# Nanobody mutations at the Cas6f/Csy4 interface

The target is the CRISPR-associated endonuclease Cas6f/Csy4 from Pectobacterium atrosepticum.

Target sequence: MDHYIDIRVQPDPEFTASQLLNALFAKLHRVLGQLANGKIGISFPEVGKTLGECLRLHGTEDALSTLEKTSWLKGLRDYTQVSECKVVPNGVKFRTVRRVQLKSSAERLRRRSVSKGWLTAAEAAARIPDAVEKRSALPFVQIKSLSNGQMFFVFVEHGPLQNAPTAGRFSSYGLSTEATVPWF

Starting nanobody: QVQLVESGGALVQPGGSLRLSCAASGFTVSDRFMSWYRQAPGKEREWVAAIDADGDNTSYEDSVKGRFTISRDDARNTVYLQMNSLKPEDTAVYYCARRQRIVGKPIRYWGQGTQVTVSS

Modelled complex:
Amino acid sequence: MDHYIDIRVQPDPEFTASQLLNALFAKLHRVLGQLANGKIGISFPEVGKTLGECLRLHGTEDALSTLEKTSWLKGLRDYTQVSECKVVPNGVKFRTVRRVQLKSSAERLRRRSVSKGWLTAAEAAARIPDAVEKRSALPFVQIKSLSNGQMFFVFVEHGPLQNAPTAGRFSSYGLSTEATVPWF
Amino acid sequence: QVQLVESGGALVQPGGSLRLSCAASGFTVSDRFMSWYRQAPGKEREWVAAIDADGDNTSYEDSVKGRFTISRDDARNTVYLQMNSLKPEDTAVYYCARRQRIVGKPIRYWGQGTQVTVSS
Repeated sequence: MDHYIDIRVQPDPEFTASQLLNALFAKLHRVLGQLANGKIGISFPEVGKTLGECLRLHGTEDALSTLEKTSWLKGLRDYTQVSECKVVPNGVKFRTVRRVQLKSSAERLRRRSVSKGWLTAAEAAARIPDAVEKRSALPFVQIKSLSNGQMFFVFVEHGPLQNAPTAGRFSSYGLSTEATVPWF
Repeated sequence: QVQLVESGGALVQPGGSLRLSCAASGFTVSDRFMSWYRQAPGKEREWVAAIDADGDNTSYEDSVKGRFTISRDDARNTVYLQMNSLKPEDTAVYYCARRQRIVGKPIRYWGQGTQVTVSS
């Protein structure tokens, strides 16, 4: 993870920053799924209440070059500013960037109890009431599922800073629960 | 080389419907964000609707939300604007547009426009 590329979305009246970032993330997810090499991580250097306007790609020079050769941005290049491939600065810290799943514990427990034969659906509804669901305040992107057409959220958490990197593989979202990216 | 040709403009009564077409040549629409603009007499050209390269995201100016629908047919290299519940205020020349970013500066390619007139 010694190189990076910045992709900055360029909003205008036609599309907001969040709409463009959603489109960017969806395209990245598709191409990383096709490459399936686990070598490219991401971060959002301007994260706050939102993910901001910049998506940073992390990898070796060769991994980032392989991605670039796919021409994966296509027409999104008209709404983005893409940097050259740059070397990571000296003296940076490291962190994970991971997806956080929302939990729906009461409904899942009801379904499991019925599927295991422990309770009927009526008994599960009566005995396992809805609890206060915890809601993530994390920033997110929203993308469309190709399998069922439904919009869903990908909540993103930038983990705590650490002094040494942790090696590992990244998902087809460019995210990992264990592998770190440089933070700067 | 890059050409955009709008068609389907007509005179219609208030409450009527029209479908505008934008046939593209010199590039493929499947890789591009595409948009519609309009220009009423004596006014500046204003954005109306946009669709992203995959068709997953659409965006509309507030005054047309719920009445207008942008769509794309990549096999025909064409973008459409379905206009329902037309009002006299929708009277304008409608332009198809493609944005391109050159050396950090956005430019737009325009078609020649198609006239829509909403009048009793």

The site combines a target loop (D12, P13, E14, F15), a helical surface (Q19, L20, A23, K27, G75, L76, D78, Y79) and K144 on a strand. Numbering is sequential along each chain and follows no antibody scheme.

None of these binders has been made or assayed; all structures and outcomes are computed. Each design is built on and compared with the parent, the best design so far.

## 1. D52F+Q100S

D52F+Q100S probably reduces predicted binding. In CDR2, D52 only grazes target F15 and A23, whereas phenylalanine lies against both, plus Q19 and L20. CDR3 position 100 stays marginal. Binder Y37 loses its hydrogen bond to target E14, and binder D54 its salt bridge to K27, so the ring may gain packing at the expense of polar contacts.

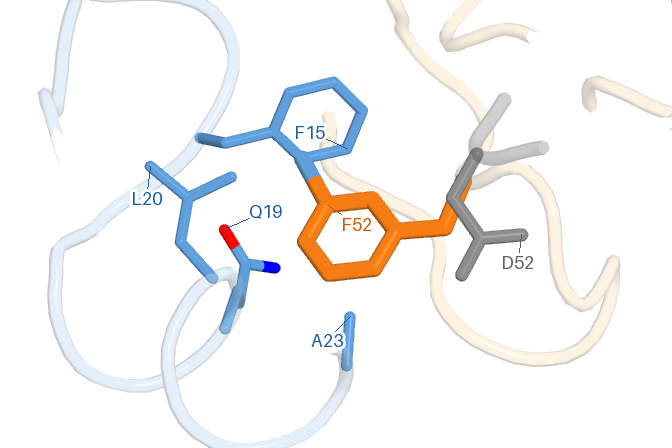
D52F by target F15, Q19, L20 and A23, with the old side chain gray, the new one orange and target residues blue. Here and below, any dashes link polar atoms that lie close in one sampled model; the text goes by what most predictions agree on, which may be fewer bonds.

## 2. G55I+N57V+P106W

G55I+N57V+P106W is predicted to be deleterious. In the parent, G55 (CDR2) and P106 (CDR3) make no lasting contact, and N57 (CDR2) skims target F15, Q19 and A23. The mutant cannot be placed reliably on the target, so contacts offer no explanation.

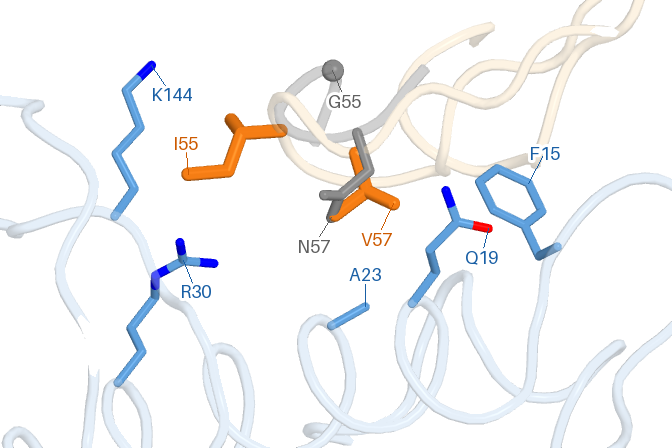
N57V and G55I, with target F15, Q19, A23, R30 and K144.

## 3. Q100A+R108K

The predicted effect of Q100A+R108K, both in CDR3, is negative. Binder R108 forms salt bridges with target D12 and E14, but lysine holds neither despite keeping the charge. Position 100 only brushes target D78 either way, making R108K the likelier cause, though it is not tried alone.

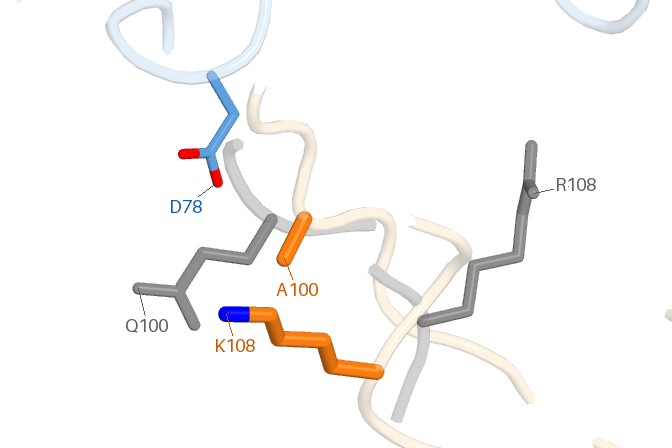
R108K and Q100A with target D78, the parent overlaid on the new pose.

## 4. A50N

A50N is predicted to be strongly deleterious. This CDR2 alanine rests against target F15, and with asparagine there is no dependable model of the complex. A larger, polar side chain probably fits poorly where a methyl group meets an aromatic ring.

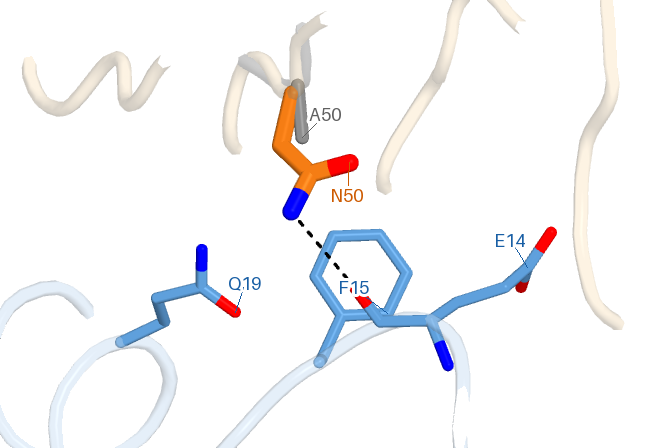
A50N with target E14, F15 and Q19, the parent overlaid on the new pose.

## 5. F33A+D54R+N57V

With F33A+D54R+N57V, predicted binding is essentially unchanged. In CDR1, A33 keeps the phenylalanine's contacts with target F15 and Y79 but gives up G75 and L76. Binder V57 settles against F15. Binder D54 pairs with target K27 and R30, whereas arginine puts a like charge beside R30, which may cancel a gain from the other mutations.

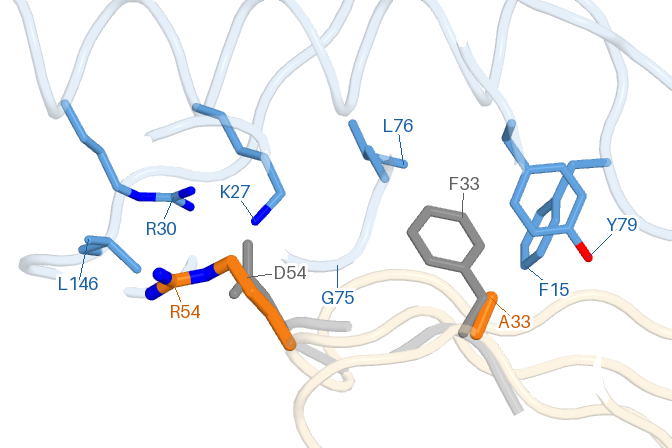
F33A and D54R among target F15, K27, R30, G75, L76 and Y79.

## 6. G55I+P106W

For G55I+P106W, the predicted effect is probably negative. Binder W106 reaches target Q10 and D78, but I55 finds no stable partner. Binder S59 loses its hydrogen bond to the target E14 backbone, and framework W47 leaves P13. The tryptophan's contacts may not repay those losses.

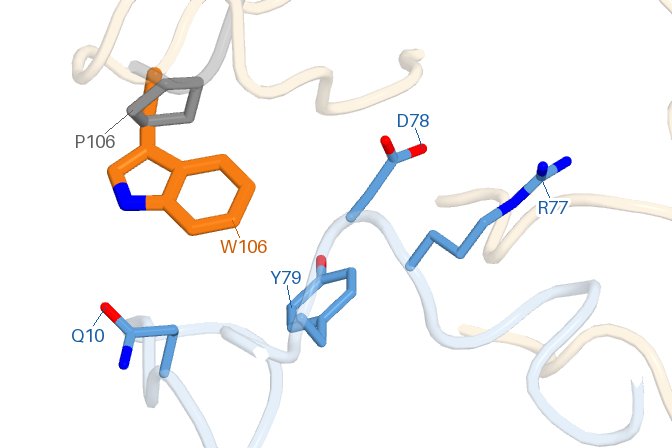
P106W beside target Q10, R77, D78 and Y79.

## 7. F33P+D56E

F33P+D56E is predicted to be neutral. Like alanine, proline at binder position 33 retains target F15 and Y79, suggesting that the aromatic ring is dispensable. In CDR2, the longer E56 trades a salt bridge with target R30 for one with K144, while binder D54 loses its bridge to K27.

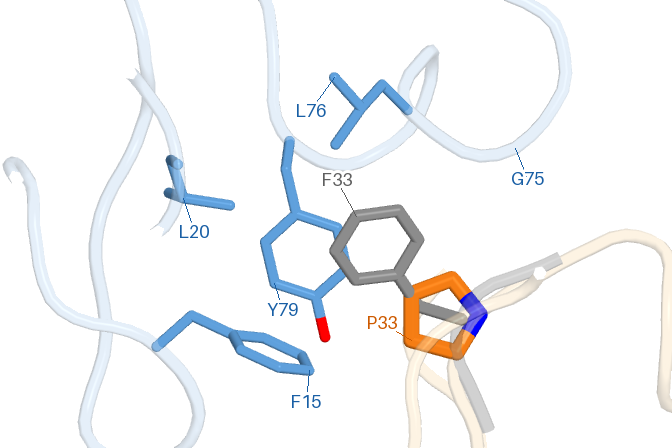
F33P with target F15, L20, G75, L76 and Y79.

## 8. F33A+N57V

F33A+N57V improves predicted binding and becomes the parent. Binder A33 still meets target F15 and Y79, and binder V57 and D52 now sit against F15. Nonpolar valine plausibly suits that ring better than asparagine, although the two mutations share the credit. Design 5 differs only by D54R, so arginine is a liability in this setting, consistent with repulsion from target R30.

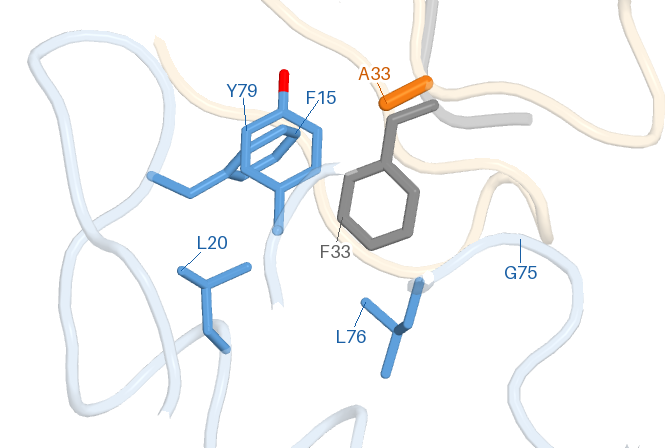
F33A with target F15, L20, G75, L76 and Y79.

## 9. S59N

S59N is predicted to be beneficial and is carried forward. This CDR2 residue keeps its hydrogen bond to the target E14 backbone and adds one to Q19. The longer amide side chain appears to span the gap between the target's loop and helix.

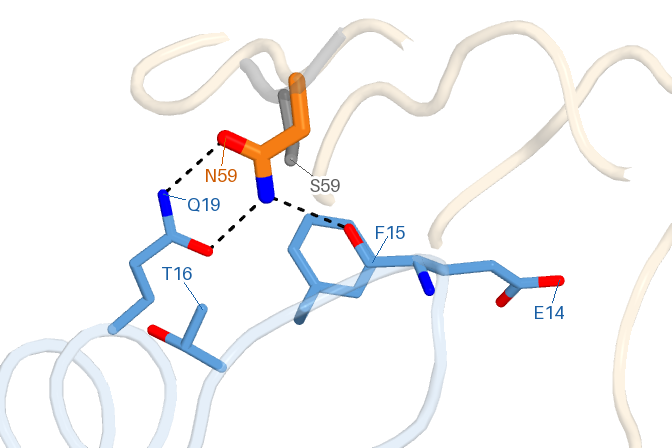
S59N near target E14, F15, T16 and Q19.

## 10. G55I+P106W

On this parent, G55I+P106W has a positive predicted effect, and both mutations are kept. The pose shifts, and two previously idle positions engage: I55 nestles against target A23, G75, L76 and Y79, and W106 covers D78 and Y79. Binder D52 gains a hydrogen bond to Y79, while binder D31 and R32 lose their salt bridges to target K74 and D78.

Compare design 2, which lacks only F33A and S59N. Binder F33 originally touches G75, L76 and Y79, so shrinking it probably frees that surface for isoleucine, though S59N may also contribute.

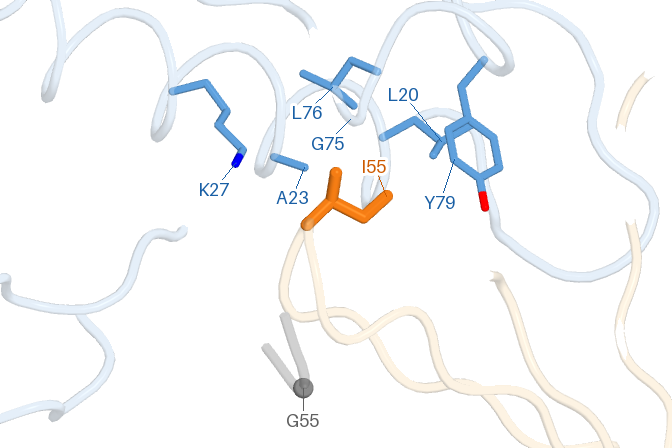
G55I with target L20, A23, K27, G75, L76 and Y79, the parent overlaid on the new pose.

## 11. V57T+N59S+R108Y

V57T+N59S+R108Y leaves predicted binding about the same, so the parent stays. Threonine, branched like valine, retains contact with target F15, and S59 still bonds to the E14 backbone. Y108 forfeits the salt bridge to target E14, but binder S35 gains a hydrogen bond to that carboxylate, perhaps compensating.

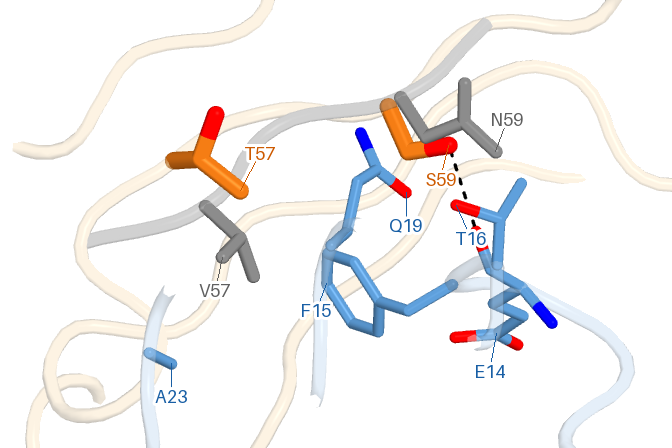
N59S and V57T near target E14, F15, T16, Q19 and A23.

## 12. D56Q+R101Y

Predicted binding is reduced by D56Q+R101Y. Neutral Q56 makes a hydrogen bond to target K144 where aspartate makes a salt bridge. In CDR3, Y101 leans on target R77 instead of D78, though a backbone hydrogen bond links it to D78. Binder D52 also loses hold of Y79. Each mutation removes a charge complementary to the target, and either could be responsible.

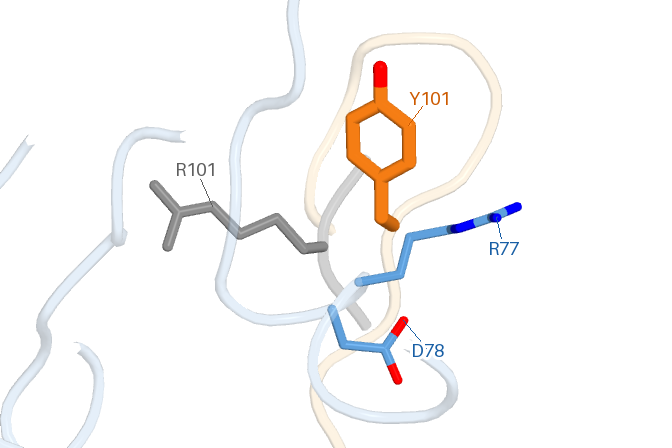
R101Y with target R77 and D78, the parent overlaid on the new pose.

## 13. D54R+N59S+R108Y

D54R+N59S+R108Y is predicted to be beneficial and becomes the parent. Binder position 54 keeps its backbone hydrogen bond to target K27 but switches its salt bridge from K27 to D78. S59 bonds to both Q19 and the E14 backbone, while Y108 only skirts P13 and E14.

N59S and R108Y also appear in neutral design 11, which points to D54R, although V57T there clouds the comparison. In the shifted pose, arginine finds an acidic partner, whereas in design 5 it faces target R30.

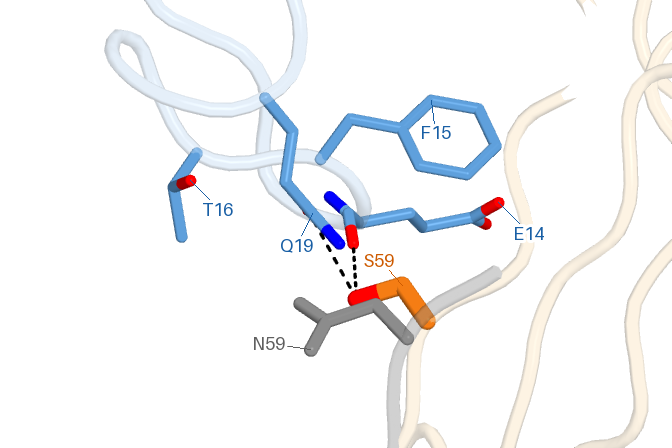
N59S near target E14, F15, T16 and Q19.

## 14. D56W

The predicted effect of D56W is slightly negative. Tryptophan lies along target A26, K27 and R30, but the salt bridge to K144 is gone. The new packing seems to fall just short of replacing the charge pair, which also fits design 12.

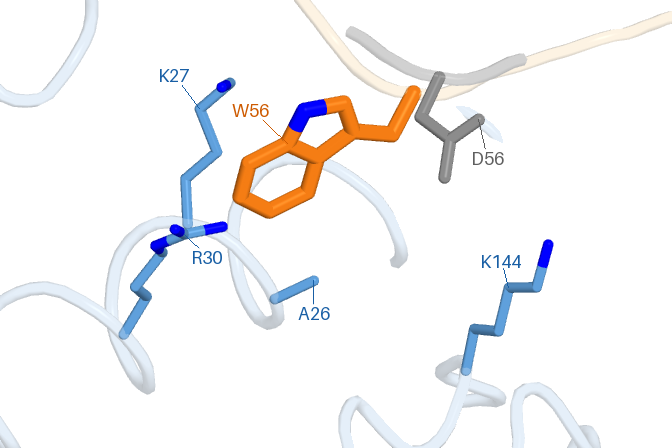
D56W with target A26, K27, R30 and K144.

## 15. T58M

T58M is predicted to be neutral and is not kept. This CDR2 residue bonds to target Q19 through its backbone, which methionine does too, so the side chain probably matters little. Binder Y37 and D52 lose packing against target E14 and Y79, respectively, without an evident cost.

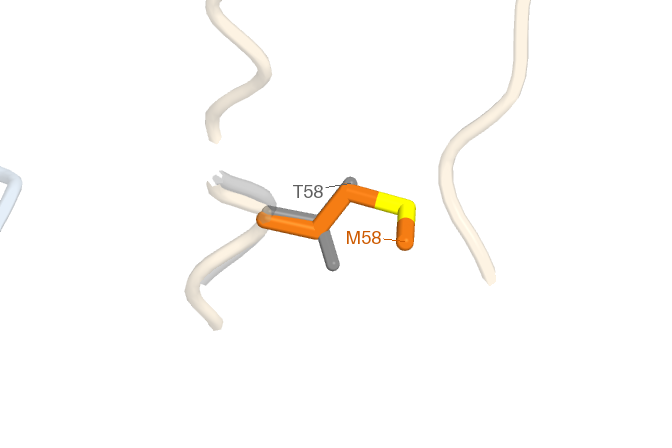
T58M, with no target residue near enough to draw.

## What this target wants

The best overall is design 13, whose predicted binding is greatly improved over the start and whose interface is modelled with confidence. It carries F33A+D54R+G55I+N57V+P106W+R108Y, with position 59 back to serine.

Final nanobody: QVQLVESGGALVQPGGSLRLSCAASGFTVSDRAMSWYRQAPGKEREWVAAIDARIDVTSYEDSVKGRFTISRDDARNTVYLQMNSLKPEDTAVYYCARRQRIVGKWIYYWGQGTQVTVSS

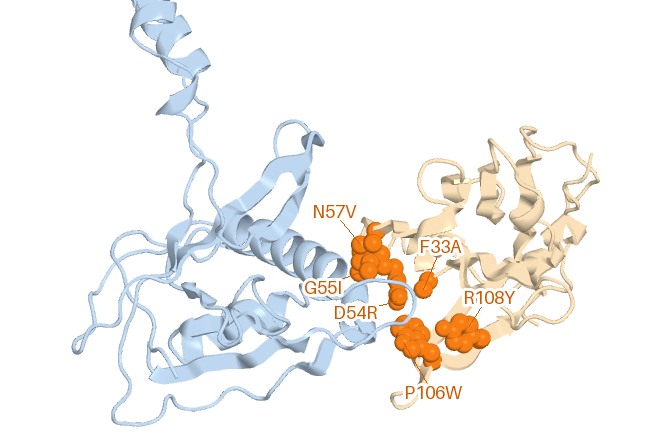
The final complex, with the target pale blue, the binder pale orange and side chains that differ from the start as orange spheres.

The predictions favor an interface led by CDR2, with compact or branched nonpolar side chains: binder A50 and V57 against target F15, and I55 against L76 and Y79. CDR3 adds W106 over target D78 and Y79. The I55 and W106 pair is favored only in the background that includes a small residue at 33.

Around this core, they favor complementary polar groups. Binder S35, Y37 and R99 hold target E14, with R99 also pairing with D12, and serine or asparagine at 59 can link the E14 backbone to Q19. Binder D52 bonds to target Y79, D56 pairs with K144, and R54 and R101 meet D78. Binder positions 58 and 108 appear more permissive in the final pose.

The changes to avoid, as modelled, are asparagine at 50 above all, then probably a bulky ring at 52 and loss of the acid at 56. Arginine at 54 is disfavored when it faces target R30, so a mutation set aside on one parent is worth revisiting once the pose or its neighbours change.